Client: This site mixes aromatic rings, which need nonpolar partners, with acidic side chains that are costly to bury without a hydrogen bond or countercharge. How can a nanobody satisfy both? The target is an Activator of Hsp90 ATPase homologue 1/2-like C-terminal domain-containing protein from Stappiaceae.

Target sequence: MSAVQIDLAKECQAPAEHLWDILVSPRLWWGEGVVLDPVSGGRFFEPWKDAAGEHHTHGRVLEIQAPNFLLLKWWDEGWSFETEVSFQISALKAGSHIRLVHSGWQAAPEAEQRDLIAAHRQGWSYHLENLVTFAGKN

Starting nanobody: QWQLVESGGGLVQAGGSLRLSCTASGFTFSKPIIGWYRQTAGNEREWVAFIDIGGGTAYADSVKGRFTISRDNAKNTVYLQMNSLKPEDTAVYYCAAMVPMHLDRKHWGQGTPVTVSS

Backbone model:
Amino acid sequence: MSAVQIDLAKECQAPAEHLWDILVSPRLWWGEGVVLDPVSGGRFFEPWKDAAGEHHTHGRVLEIQAPNFLLLKWWDEGWSFETEVSFQISALKAGSHIRLVHSGWQAAPEAEQRDLIAAHRQGWSYHLENLVTFAGKN
Amino acid sequence: QWQLVESGGGLVQAGGSLRLSCTASGFTFSKPIIGWYRQTAGNEREWVAFIDIGGGTAYADSVKGRFTISRDNAKNTVYLQMNSLKPEDTAVYYCAAMVPMHLDRKHWGQGTPVTVSS
Repeated sequence: MSAVQIDLAKECQAPAEHLWDILVSPRLWWGEGVVLDPVSGGRFFEPWKDAAGEHHTHGRVLEIQAPNFLLLKWWDEGWSFETEVSFQISALKAGSHIRLVHSGWQAAPEAEQRDLIAAHRQGWSYHLENLVTFAGKN
Repeated sequence: QWQLVESGGGLVQAGGSLRLSCTASGFTFSKPIIGWYRQTAGNEREWVAFIDIGGGTAYADSVKGRFTISRDNAKNTVYLQMNSLKPEDTAVYYCAAMVPMHLDRKHWGQGTPVTVSS
């Protein structure tokens, strides 16, 4: 199937440089414990909890071109595979546009791919909405 | 820790209605994504409905137009209104809570049995 990736886009009322500044400060729009070091080779880190306890999601900056492009390697603790997430920001006549692509799901165990993709598509839609809303108001 | 308690199951005649409730507690982050699933003996749990953090809903084809999922944030409770029930809807109904991005890692309630008699 050709649809083995997540591809989302949203518009933001804020200019592209402001949206970028918020994007690379995930404690502002994702959660207080979420970390991104916005340099090549920098880390991404998200602590999260469920009934079994605390878990971690990791990433690494593969490419960064402020204020327009960020590419992360992305994986959960315990995965036998890694994925990639890209963010592309562009200016609009009024405001800005962000596109997110999360790919590499074919490396996941086949039986898990559908659920993983669905979970991450819903999660990214939630987080992107928070991002553009926060950036537009602050 | 997360705790989920389902209620509202029971015996109902075909064509009847029931409302299931799922009350959540112990969350350290607000607004998990909640889903309803159902299971018959010897089968895997079948997805029935979702409600996401923003209030968006989705339904399995077998229940569209008959079931409605809703949320009352003040009561930390999610409902499944089941109308026009059929004998094929007989199952144990479970709610599950999930963290955004991590919906594949479900935390389940105990289940509430529903029997629809013909």

Consultant: All structures and binding outcomes here are computational estimates, and none has been measured. Numbering is sequential along each chain and follows no antibody scheme. Each design modifies the best binder so far, which we'll call the working design.

Client: What does H102L do in the binder's CDR3?

Consultant: It is predicted to bind worse, so H102 stays. Leucine gives up histidine's ability to make side-chain hydrogen bonds, but neither this design nor the starting one can be placed reliably on the target, so no particular contact explains the loss.

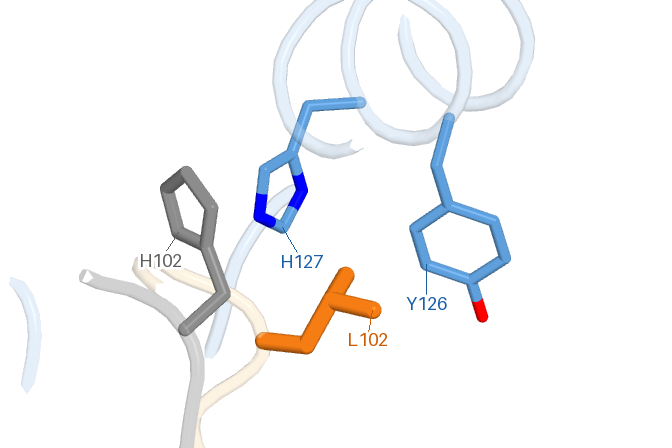
H102L near target Y126 and H127, with the old side chain in gray, the new one in orange and target residues in blue. Dashes in these pictures mark polar contacts in a single prediction; a bond that most other predictions lack is treated as absent in the text.

Client: And F29R+I53F, in CDR1 and CDR2?

Consultant: The pair ranks about level with the start and is set aside. One loop trades a ring for a charge and the other gains a ring, but the binding geometry remains too uncertain to interpret.

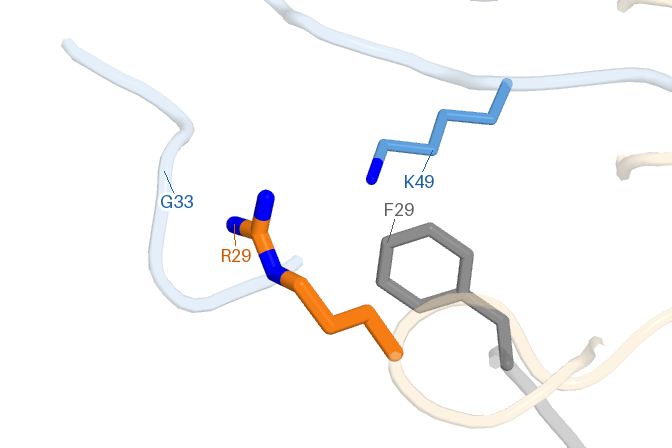
F29R with target G33 and K49.

Client: What about P100Y in CDR3?

Consultant: That scores below the start, and proline stays. Tyrosine adds bulk and removes a backbone constraint, though without a dependable model of the complex I can't say whether either matters.

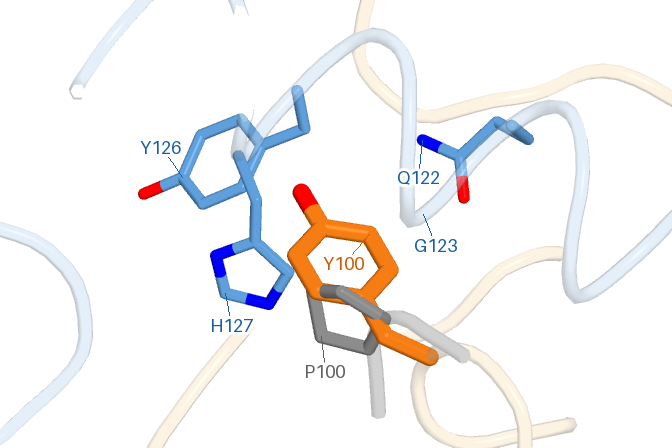
P100Y with target Q122, G123, Y126 and H127.

Client: How does G54R fare in CDR2?

Consultant: Predicted binding is stronger, making this the working design. The binder now has a credible placement, with its arginine just grazing target L28 and N130. Such light contact hardly explains the gain, although replacing a flexible glycine might also steady the loop.

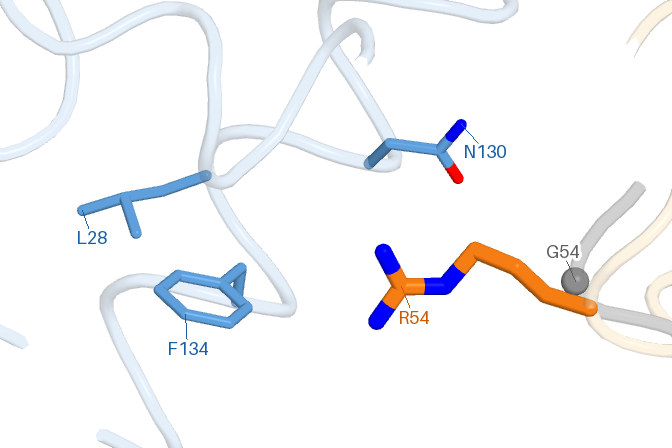
G54R with target L28, N130 and F134.

Client: What happens next door with I53P?

Consultant: It ranks better and is kept. Isoleucine only brushes target Y126, whereas proline rests against it, and binder R54 now also lies against Y126 and hydrogen-bonds to target N130. Proline often pairs well with aromatic rings, which may help here. Elsewhere, binder K31 loses a hydrogen bond to the backbone of target P47, and binder I33 and P100 leave target Y126 and H127, respectively.

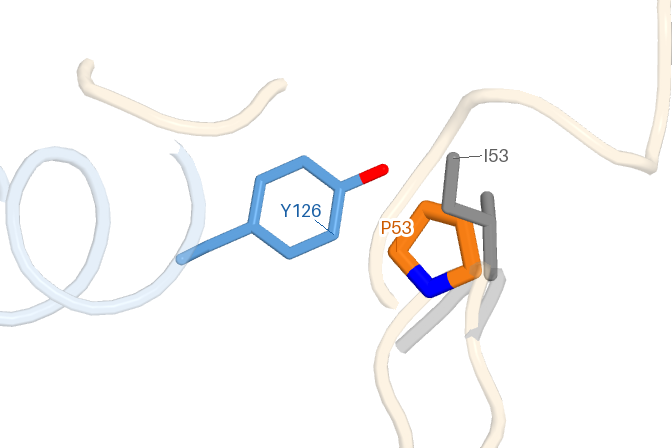
I53P beside target Y126.

Client: What about M101Y in CDR3?

Consultant: That is a large predicted loss, so methionine stays. M101 nestles among target W30, H120, G123, W124 and H127, and its backbone hydrogen-bonds to H120. With tyrosine, the binder has no reliable placement. I infer that this aromatic pocket accepts a flexible nonpolar chain more readily than a broad, rigid ring with a hydroxyl.

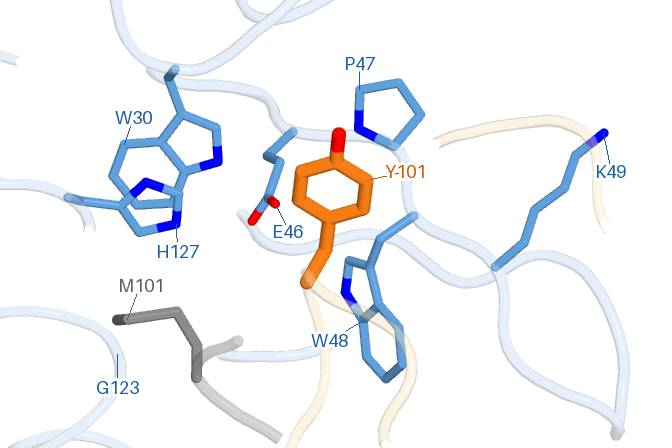
M101Y with target residues including W30, W48, G123 and H127.

Client: And P32Y in CDR1?

Consultant: This design is predicted to bind better, and Y32 carries forward. Proline has no lasting contact with the target, while tyrosine hydrogen-bonds to the backbone of target K49. Its longer reach plausibly gives CDR1 a foothold on that strand.

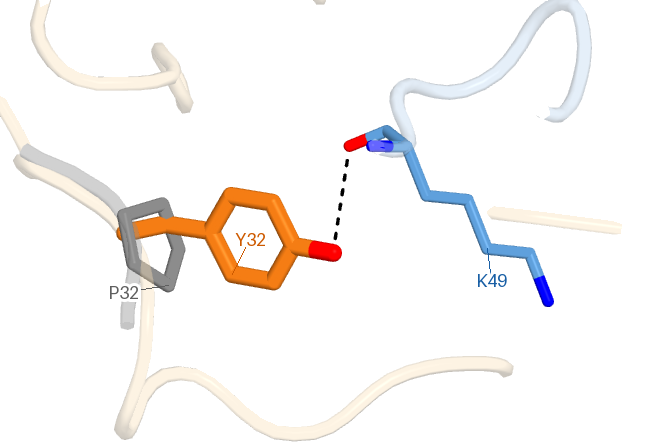
P32Y beside target K49.

Client: What does D104Y do in CDR3?

Consultant: Predicted binding is essentially unchanged, so the working design retains D104. Aspartate skims target D115, L116 and A119. Tyrosine settles against L116 and A119 and hydrogen-bonds to target D76, while binder W2 meets target K49. These added contacts bring no clear advantage.

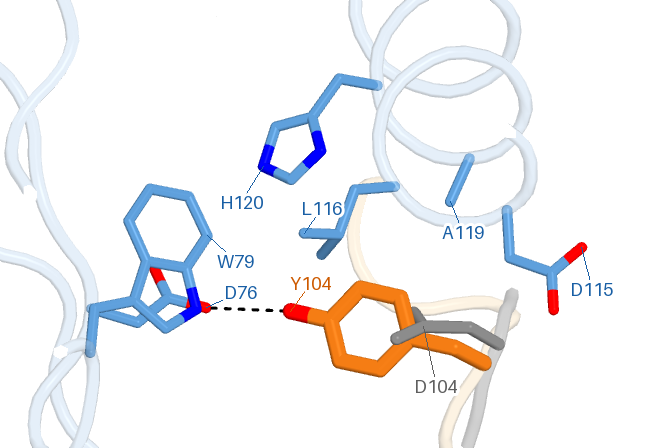
D104Y with target D76, W79, D115, L116, A119 and H120.

Client: How about D52F+L103A, spanning CDR2 and CDR3?

Consultant: Together they give a predicted gain, and both are kept. Binder D52 lies against target Y126, and phenylalanine covers both Y126 and Q122, perhaps suiting that helix face because it has no charge to bury. Alanine at 103 keeps leucine's contact with target A119 but gives up Q122. Binder D104 also settles against target D115 and A119, while binder R54 loses its hydrogen bond to target N130. Neither substitution can take the credit alone.

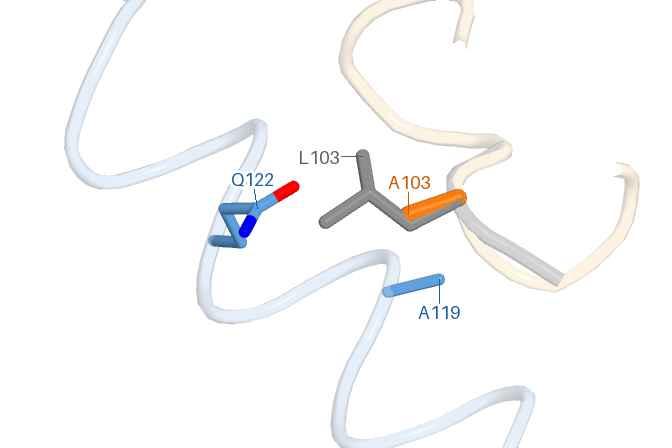
L103A with target A119 and Q122.

Client: What if that alanine becomes arginine, A103R?

Consultant: It ranks far worse and is dropped. Alanine sits against target A119, but with arginine the complex loses its well-defined arrangement. A long, charged side chain may be hard to accommodate so close to the helix.

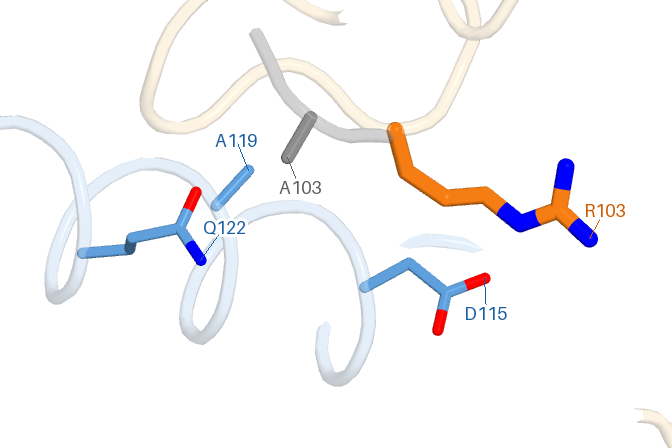
A103R with target D115, A119 and Q122.

Client: And lysine, A103K?

Consultant: Predicted binding is much weaker here too, so A103 stays. Again the contact with target A119 gives way to an uncertain placement. Since leucine fits here in earlier designs, positive charge or extra length seems a likelier problem than simply being bigger than alanine.

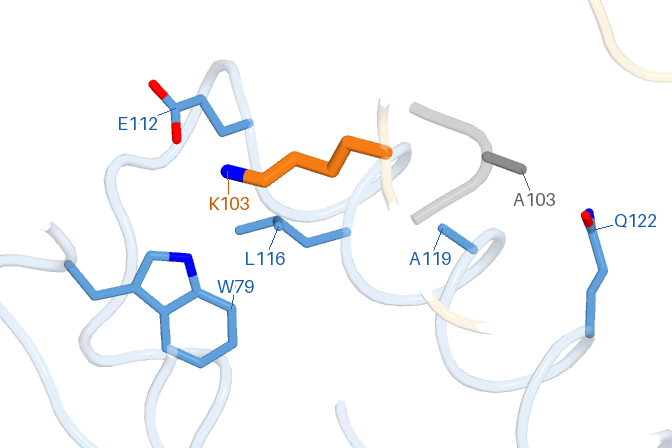
A103K with target W79, E112, L116, A119 and Q122.

Client: What comes of G56S+P100V+D104Y?

Consultant: It scores above the working design and replaces it. In CDR2, serine lightly touches target Y126, where glycine has no consistent contact. Valine extends proline's contact with Y126 to target G123 and H127. Tyrosine keeps aspartate's contacts with target D115 and A119, adds L116 and H120, and hydrogen-bonds to D76.

Nearby, binder M101 reaches target W74 and binder H102 hydrogen-bonds to target E46. Binder A103 eases away from target A119, and binder R105 loses a hydrogen bond to target H55. D104Y alone is neutral in an earlier background, so the gain may come from its companions or from the combination.

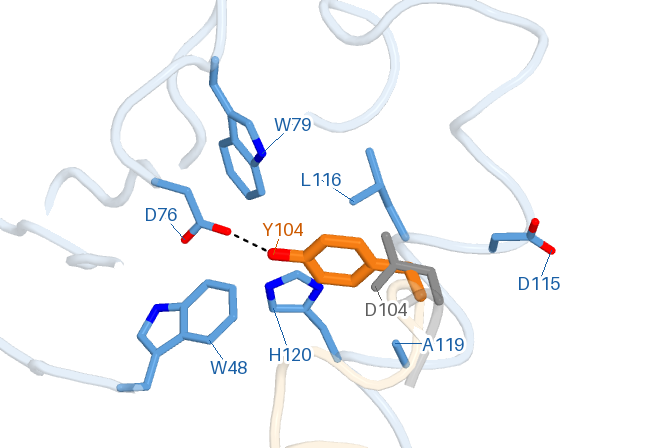
D104Y with target W48, D76, W79, D115, L116, A119 and H120.

Client: And Y32E+Y104V+R105Y?

Consultant: That design is predicted to bind far worse and is discarded. It has no trustworthy placement, and it replaces side chains with specific partners. Binder Y32 hydrogen-bonds to the backbone of target K49, binder Y104 bonds to target D76, and binder R105 lies on target W48 while forming a salt bridge with D50. Making the binder more negative near these acids could also hurt, but the individual effects can't be separated.

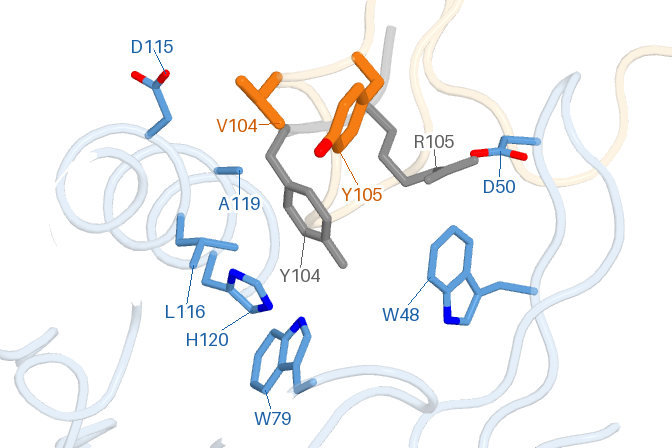
Y104V+R105Y with target residues including W48, D50, L116 and H120.

Client: What does M101L do in the aromatic pocket?

Consultant: It ranks about the same, and methionine is retained. Both side chains touch target W30, W74, H120, G123, W124 and H127. The leucine design adds a backbone hydrogen bond to H120, contact between binder R54 and target Y126, and a hydrogen bond between binder R105 and target H55. Set beside M101Y, this suggests that the pocket suits a medium-sized aliphatic chain, with or without sulfur.

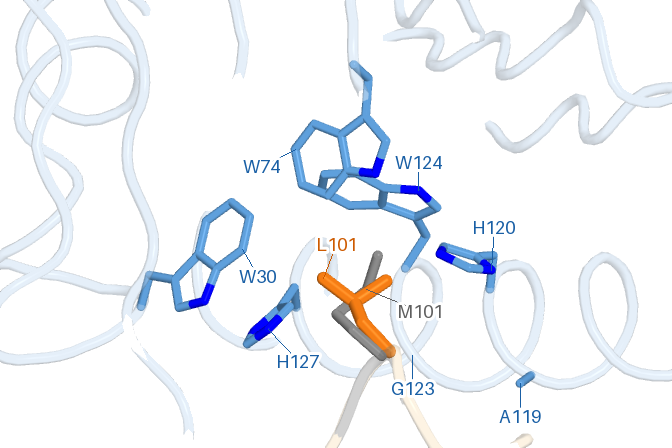
M101L with target W30, W74, A119, H120, G123, W124 and H127.

Client: How does F52N+V99A+A103L compare?

Consultant: It is a predicted loss, so none of these is adopted. Asparagine keeps phenylalanine's contact with target Y126 but loses Q122. Alanine at 99 still meets target W48, with less surface to offer than valine, and leucine at 103 regains target A119 and Q122. Binder F50 leaves target Q122 and binder M101 leaves target W74, although binder R54 gains hydrogen bonds to target N130 and the Y126 backbone. Thinner nonpolar packing may outweigh those bonds, but no single substitution can be blamed.

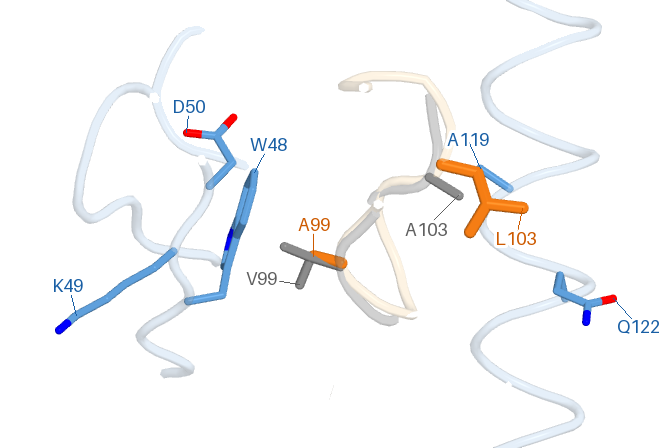
V99A+A103L with target W48, K49, D50, A119 and Q122.

Client: Which design is best overall?

Consultant: The one carrying P32Y+D52F+I53P+G54R+G56S+P100V+L103A+D104Y. It is predicted to bind far better than the start, with a confidently modelled interface.

Final sequence: QWQLVESGGGLVQAGGSLRLSCTASGFTFSKYIIGWYRQTAGNEREWVAFIFPRGSTAYADSVKGRFTISRDNAKNTVYLQMNSLKPEDTAVYYCAAMVVMHAYRKHWGQGTPVTVSS

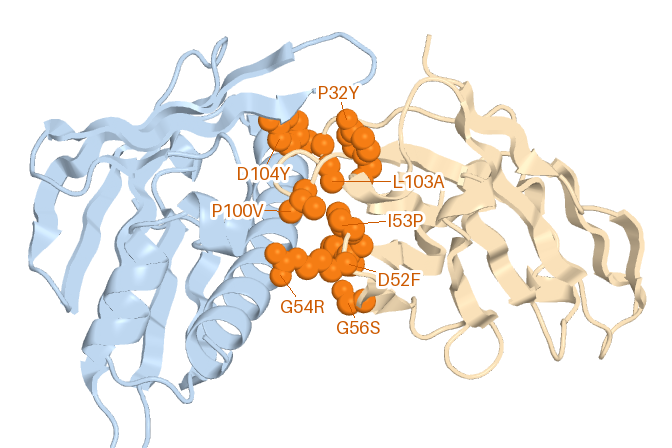
The whole final complex, with the target in pale blue, the binder in pale orange and side chains that differ from the start as orange spheres.

Client: So what does this target want from a binder?

Consultant: The predictions favor a nonpolar core with polar links around it. At its center, binder position 101 puts methionine or leucine into the pocket lined by target W30, W74 and W124. Binder F52, P53 and V100 gather around target Y126, with R54 preferred over glycine beside them, and binder V99 covers target W48.

Around that core, the best model pairs binder Y32 with the backbone of target K49, and binder H102, Y104 and R105 with the target acids E46, D76 and D50, respectively. Support is most direct for Y32, P53 and R54, each of which brings a predicted gain as a single substitution.

The predictions argue against tyrosine at binder position 101, arginine or lysine at 103, and stripping the polar links at 32, 104 and 105 together. Tyrosine at 100 and leucine at 102 are also disfavored, at least in the starting design.